The site on this DUF1491 domain-containing protein from Hyphomonadaceae sets nonpolar strand residues beside a group of acidic side chains, with helices and loops around them. A binder therefore has to cover greasy surface while accommodating charge, which is costly to bury without a partner. Here a nanobody was altered by successive changes, each design being compared with the best so far, the parent. All structures and effects on binding were predictions from a model, plausible but never measured.

Target sequence: MPTQIWVEALIRRAQLAGAAGFVVHAGDAARGDVVIKVADLSGGARVYVPRTGMDGCRRFAALDAQGVGPDEASADDYFNRARQRDADVWLVEIEDPQGRHFLTEPVEP

Starting nanobody: QVQLVESGGGVVQPGRSLRLSCAASGSKFIFHTMGWYRQAPGKQRELVASIRIVTGFANYADSVKGRFTISRDNSKNTMYLQMNSLKPEDTAVYYCYAKVAKRMPPFYSLLEEYWGQGTQVTVSS

Structure prediction before any mutation:
Amino acid sequence: MPTQIWVEALIRRAQLAGAAGFVVHAGDAARGDVVIKVADLSGGARVYVPRTGMDGCRRFAALDAQGVGPDEASADDYFNRARQRDADVWLVEIEDPQGRHFLTEPVEP
Amino acid sequence: QVQLVESGGGVVQPGRSLRLSCAASGSKFIFHTMGWYRQAPGKQRELVASIRIVTGFANYADSVKGRFTISRDNSKNTMYLQMNSLKPEDTAVYYCYAKVAKRMPPFYSLLEEYWGQGTQVTVSS
Repeated sequence: MPTQIWVEALIRRAQLAGAAGFVVHAGDAARGDVVIKVADLSGGARVYVPRTGMDGCRRFAALDAQGVGPDEASADDYFNRARQRDADVWLVEIEDPQGRHFLTEPVEP
Repeated sequence: QVQLVESGGGVVQPGRSLRLSCAASGSKFIFHTMGWYRQAPGKQRELVASIRIVTGFANYADSVKGRFTISRDNSKNTMYLQMNSLKPEDTAVYYCYAKVAKRMPPFYSLLEEYWGQGTQVTVSS
């Protein structure tokens, strides 16, 4: 699945559930990597990055243990660094007071 | 295009107050976030305060909490930073900042960043 189509599907799922989604940076449409920020609209945020699972399938992991979050400023700082490191990356913000991420891939505990 | 113009900077003594203004003009966009950054000589630009337009949630740097207040006048597309109890370490160029949502048909909105030209604040005895 092209990355742009995957991002559009994620944002649409969020919208259908009453959340919001924005593209903070549009990367390579076909094969760009993705980084997802979920903001709770009360100053908190979590950042999710892709991982390769033991079966070779994509999953996501939160970056809480790496000090990204729980404040939105640290999540935004990570986004800025990620953009500088990889111009092809997609940076996506999901906004939901319940902190839902709307990912369909497995998310590490 | 969105244009941001700061005003209200100046030279003041420690313990005094200043009020910065940021007037937004240009095309009809939906504002997502507005705020203030500052940059002192030889230092990195740092966030001072921001406000999410839809919720009104304000965020402040630890160094200014309790002294600075961000606010917005929706009727005039103007944002303010009330700076009380100013200290010499508040000396910097202050930049107005905005994130604006731009629709990218067919399915997503892109956040675009806009910056003002900056206004100098100098706190010295």

Residues were numbered sequentially along each chain, not by an antibody scheme, and every change was in the nanobody.

## Design 1: L110Q+L111Y

In CDR3, L110 packed on target V23, while L111 packed on target F22 and made a backbone hydrogen bond with V23. Predicted binding was greatly reduced. The model could not place this nanobody with confidence, so new contacts were unknown. More polar side chains may have suited this nonpolar strand poorly.

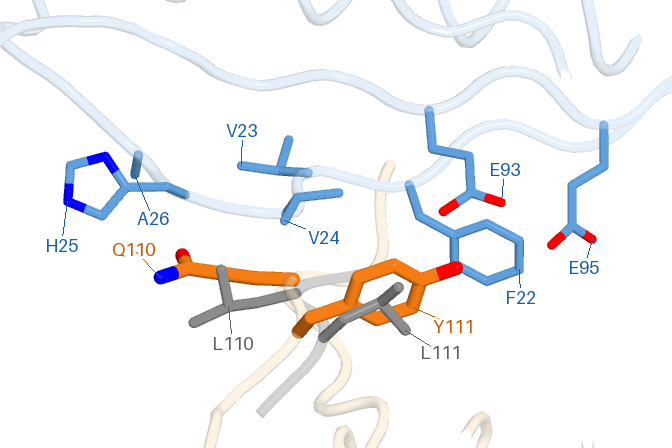
L110Q+L111Y near target F22, V23 and V24, with old side chains gray, new ones orange and target residues blue. In every panel, a dashed line is a polar contact in that particular model; the text follows the consensus of the predictions, so the two can differ.

## Design 2: T55I+Y108D

T55 in CDR2 lay against target L41, and Y108 in CDR3 against target V23 and W90. The pair greatly reduced predicted binding. The nanobody shifted, and I55 still met L41, but D108 had no lasting contact. A short, charged side chain was probably a poor substitute for a ring on nonpolar surface.

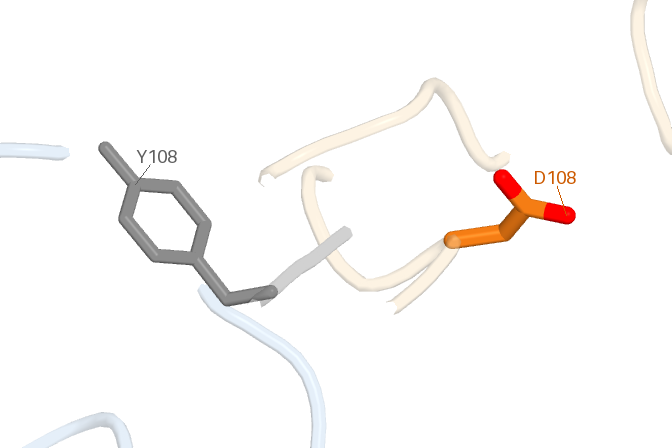
Y108D, with the old binder laid onto the new pose and no target residue close enough to be drawn.

## Design 3: H32Y+Y108H

H32 in CDR1 packed on target F22 and hydrogen-bonded to target E95, while Y108 covered target V23 and W90. Predicted binding was again much reduced, and no reliable complex emerged. Tyrosine may have crowded position 32, or the smaller, more polar histidine may have packed poorly at 108.

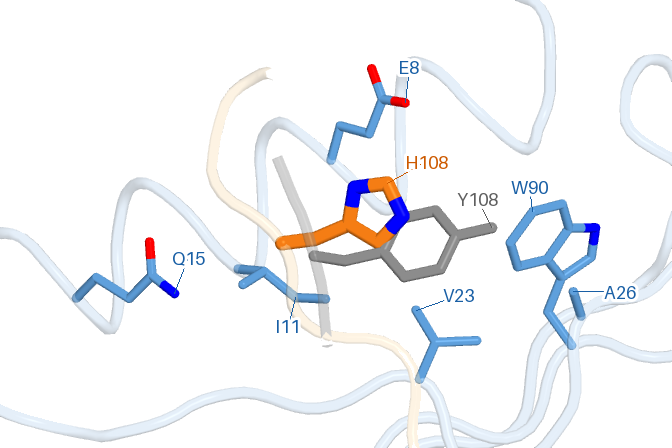
Y108H near target I11, V23 and W90.

## Design 4: Y108E+S109T

Next to Y108 and its contacts with target V23 and W90, S109 rested on target F22 and paired its backbone with V23. A large reduction in predicted binding followed. With the placement uncertain, either an acid on nonpolar surface or an extra methyl beside the paired backbones could have been responsible.

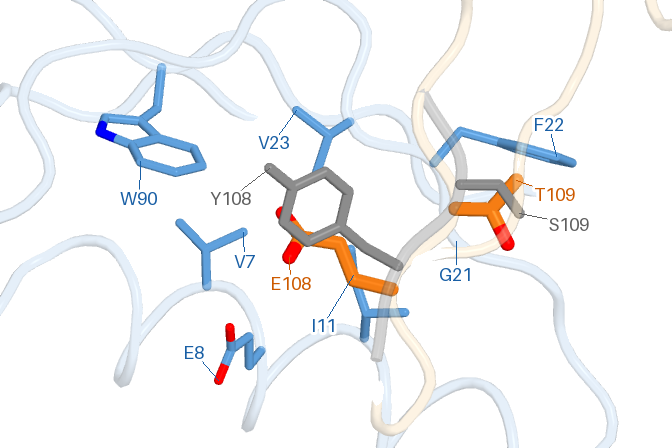
Y108E+S109T near target F22, V23 and W90.

## Design 5: T55I+L110Y

T55 touched target L41, and L110 touched target V23. Predicted binding was sharply reduced, and the model settled on no dependable arrangement. Both replacements added bulk, but their effects could not be separated.

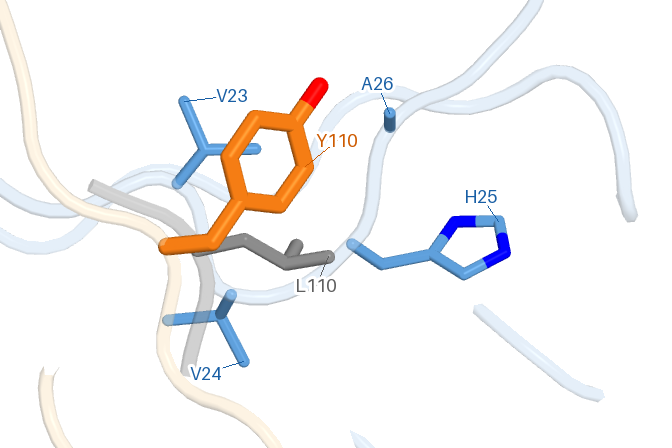
L110Y near target V23, V24, H25 and A26.

## Design 6: F57S+L110N

F57 in CDR2 covered the target loop at S42 and G43, and L110 lay on target V23. Together the changes greatly reduced predicted binding. S57 lost the loop and N110 only grazed V23. A new hydrogen bond from H32 to target E93 apparently did not offset the lost packing.

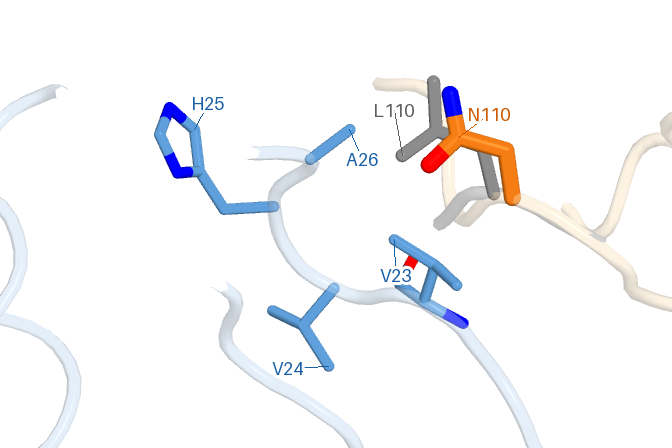
L110N beside target V23 to A26.

## Design 7: K99R+F107N

In CDR3, K99 had no persistent contact, and F107 leaned on E8 in a target helix. Predicted binding was improved, and this design became the parent. R99 brushed target V24 and E93, while N107 still packed on E8. An amide may have suited that acid better than a phenyl ring, and arginine may have reached further toward E93.

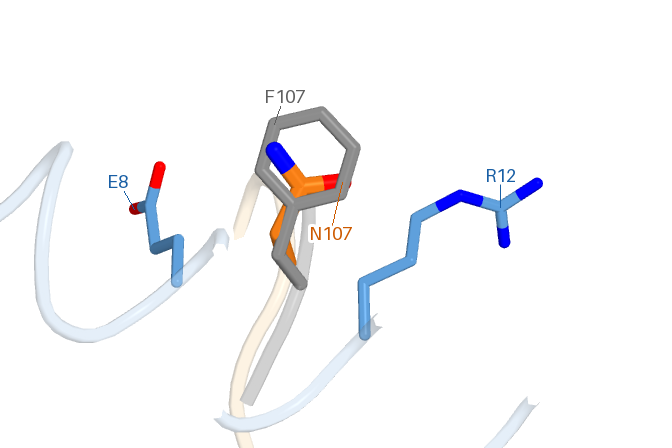
F107N near target E8 and R12.

## Design 8: F57G+P106A

F57 packed on target S42 and G43, whereas P106 in CDR3 only skimmed target Q4 and E8. Predicted binding was essentially unchanged, and the parent was kept. G57 left the loop, A106 stayed marginal, and the N107 backbone gained a hydrogen bond to E8. The F57 ring thus seemed dispensable, unless that bond compensated, which cast suspicion on L110N in design 6.

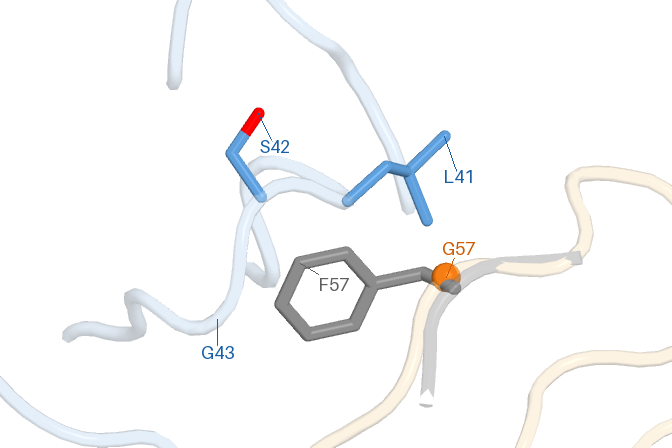
F57G beside target L41, S42 and G43.

## Design 9: R99K+N107V

R99 lightly touched target V24 and E93, and N107 packed on target E8. The changes left predicted binding about the same, so the parent stayed. K99 made no stable contact, but V107 packed on target E8, I11 and R12, with a backbone hydrogen bond to target Q15, and Y108 gained target I11. This design differed from the start only by F107V yet matched the improved parent, suggesting that a smaller residue at 107, polar or not, was useful.

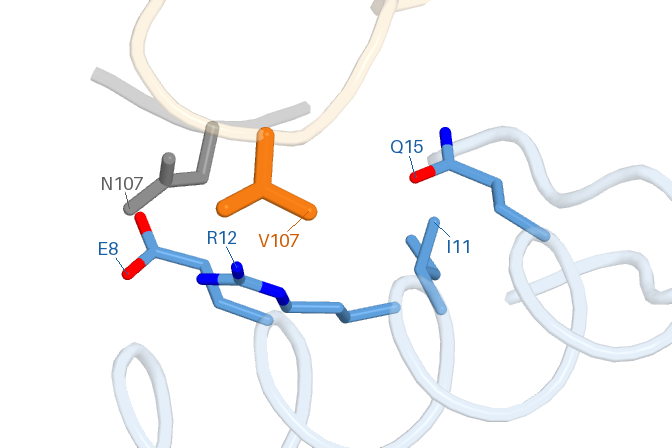
N107V near target E8, I11, R12 and Q15.

## Design 10: R99F+L111M

R99 grazed target V24 and E93, while L111 packed on target F22 and paired with the V23 backbone. Predicted binding was greatly reduced. F99 only brushed V24, and M111 kept the leucine's contacts and added V24, but Y108 lost target W90. Framework residues Y37, Q44 and L47 newly met target N80, R81 and A73, respectively. The nanobody may have tilted, and removing a positive charge near E93 may also have cost it.

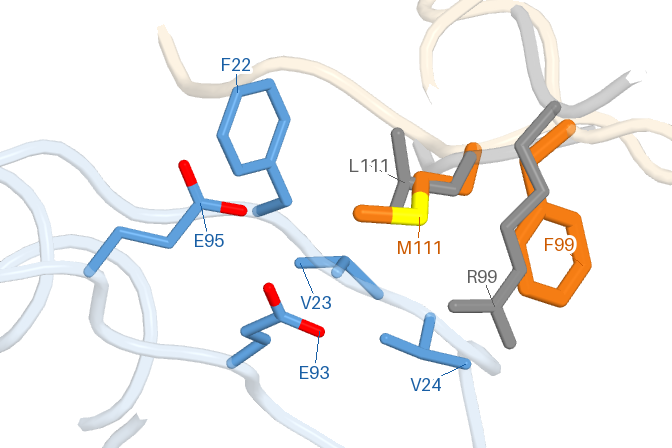
R99F+L111M near target F22, V23, V24 and E93.

## Design 11: R99Y+Y108G

R99 lay at the edge of target V24 and E93, and in this parent Y108 spanned target Q4, E8, V23 and W90. Predicted binding was reduced. The nanobody moved: Y99 packed on V24, G108 only grazed target Q15, and N107 left E8. New framework contacts with target N80 and A73 apparently could not replace the ring at 108.

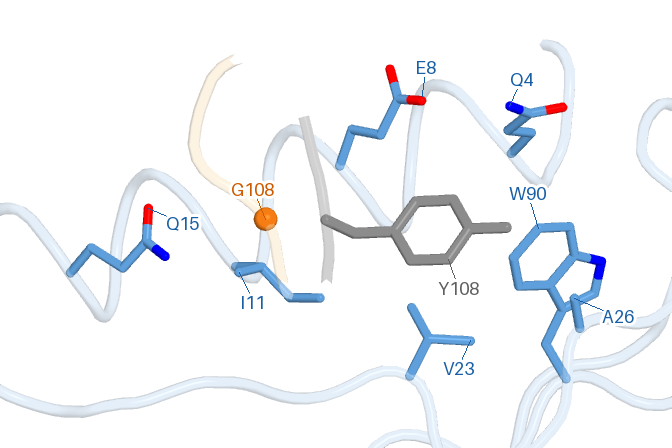
Y108G near target Q4, E8, Q15, V23 and W90.

## Design 12: P106H+Y108S

P106 was in slight contact with target Q4 and E8, both of which Y108 packed on along with target V23 and W90. The result was a large reduction in predicted binding. In a shifted complex, H106 only skimmed E8, N107 lost it, and S108 held nothing consistently. Y108 probably anchored this stretch of CDR3.

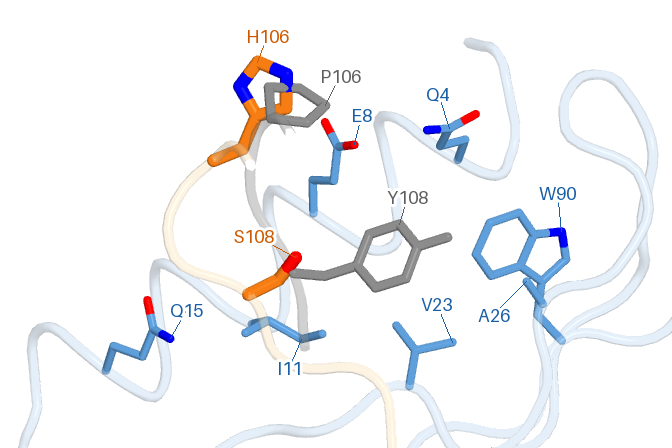
P106H+Y108S near target Q4, E8, V23 and W90.

## Design 13: R52S+L110S

R52 in CDR2 formed salt bridges with target E72, E93 and E95 and packed on target L41, despite the nearby positive charge of target K37. L110 rested on target V23. Predicted binding was severely reduced. S52 had no stable partner and S110 scarcely reached V23, so lost charge pairing and lost packing were both plausible causes.

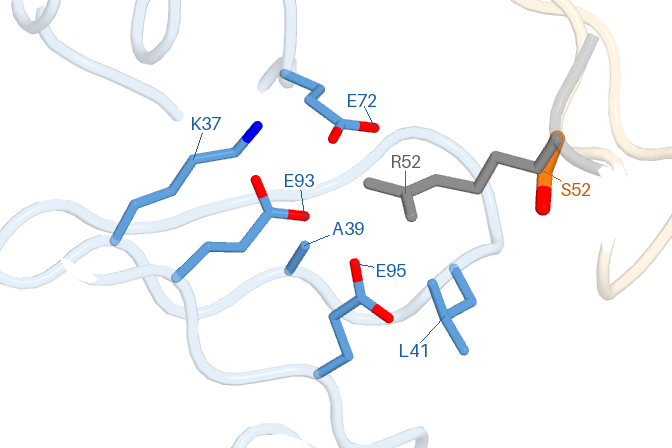
R52S near target K37, L41, E72, E93 and E95.

## Design 14: F57Y+L110Y

F57 sat on target S42 and G43, and L110 on target V23. These changes reduced predicted binding. Y57 kept its packing and hydrogen-bonded to the S42 backbone, and Y110 reached target A26 as well as V23, but Y108 lost target W90. The larger ring at 110 may have displaced Y108 from a more valuable contact.

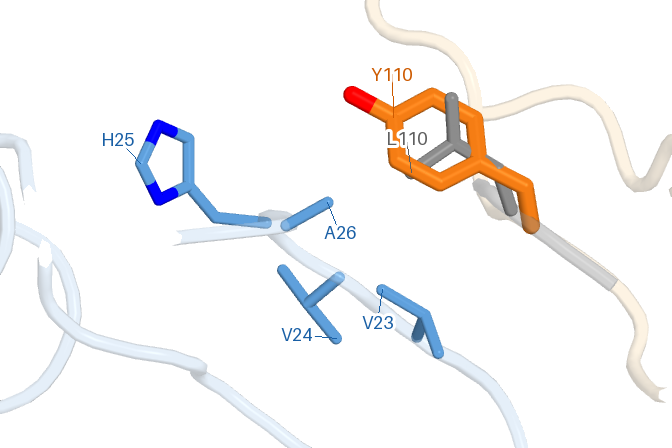
L110Y alongside target V23 and A26.

## Design 15: H32N+V54R

H32 packed on target F22 and hydrogen-bonded to target E95, while V54 in CDR2 had no regular contact. The pair improved predicted binding and was carried forward in a new parent. N32 kept the bond to E95 but gave up F22, and R54 found no steady partner. These contacts did not explain the gain, although longer-range attraction between R54 and the target's acids was possible.

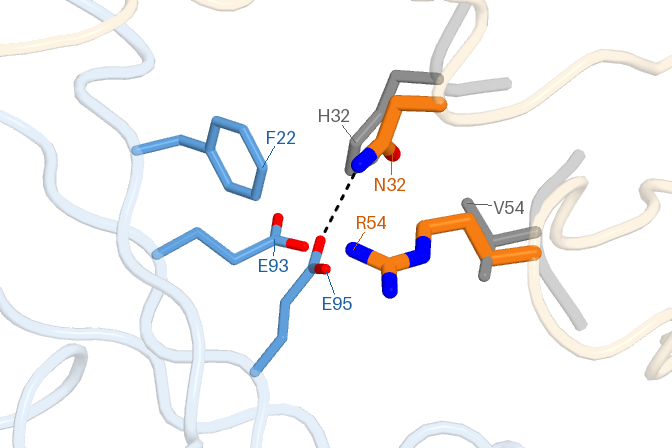
H32N+V54R near target F22, E93 and E95.

## Design 16: I53A+S109P

I53 in CDR2 had no lasting target contact, whereas S109 packed on target F22 and paired with the V23 backbone. Predicted binding was reduced. A53 remained out of contact, P109 kept the serine's interactions and added target I11, and Y108 gained target Q4. However, N107 lost both its packing and its hydrogen bond with target E8. Proline may have reshaped CDR3, or the smaller A53 may have loosened CDR2.

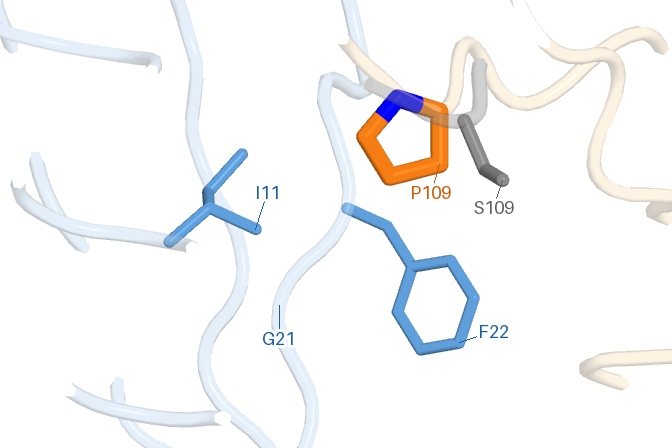
S109P near target I11, G21 and F22.

## Design 17: T33K+A101I

T33 in CDR1 made no consistent contact, and A101 in CDR3 packed on target F22. Predicted binding was improved, and both changes were retained. K33 formed a salt bridge with target E72, although it also approached the like charge of target K37, and I101 packed on F22. Added charge pairing, fuller coverage of the ring, or both may have contributed.

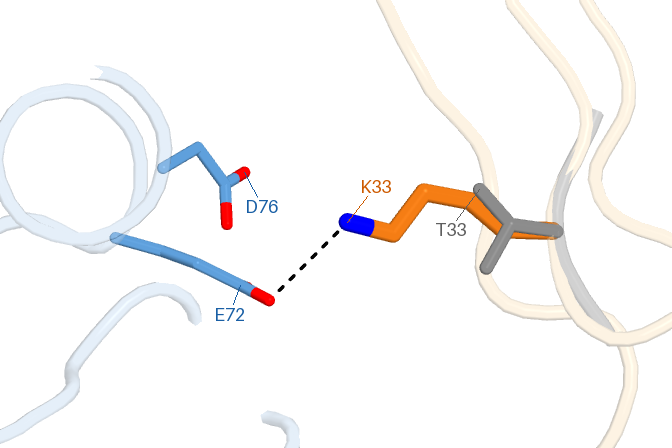
T33K near target E72 and D76.

## The resulting nanobody

Design 17 was the best overall, carrying H32N+T33K+V54R+K99R+A101I+F107N. Its predicted binding was greatly improved over the start, and its interface was modelled with confidence. In this complex R99 formed salt bridges with target E93 and E95.

Final sequence: QVQLVESGGGVVQPGRSLRLSCAASGSKFIFNKMGWYRQAPGKQRELVASIRIRTGFANYADSVKGRFTISRDNSKNTMYLQMNSLKPEDTAVYYCYARVIKRMPPNYSLLEEYWGQGTQVTVSS

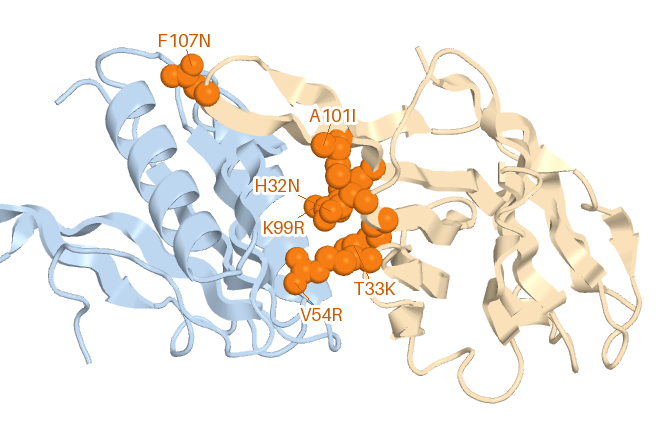
The whole final complex, with the target pale blue, the binder pale orange and side chains that differ from the start as orange spheres.

Because changes came in pairs, most preferences at single positions remained inferences. The predictions favored a CDR3 that paired with the target V23 backbone through S109 and L111, with Y108 on target V23 and W90, L110 on V23, and the aliphatic I101 and L111 on target F22. They also favored positive side chains at binder positions 33, 52 and 99 facing target E72, E93 and E95, with a hydrogen-bonding residue at 32. Against the target helix at E8, asparagine or valine at 107 appeared preferable to phenylalanine, while the ring at 57 seemed optional.

Every design that replaced Y108, L110 or L111 had reduced predicted binding, as did those with serine at 52, proline at 109 or an aromatic residue at 99. The predictions thus argued against small or acidic residues at 108, polar or bulky ones at 110, and extra contacts gained at the expense of Y108 on target W90 or position 107 on target E8.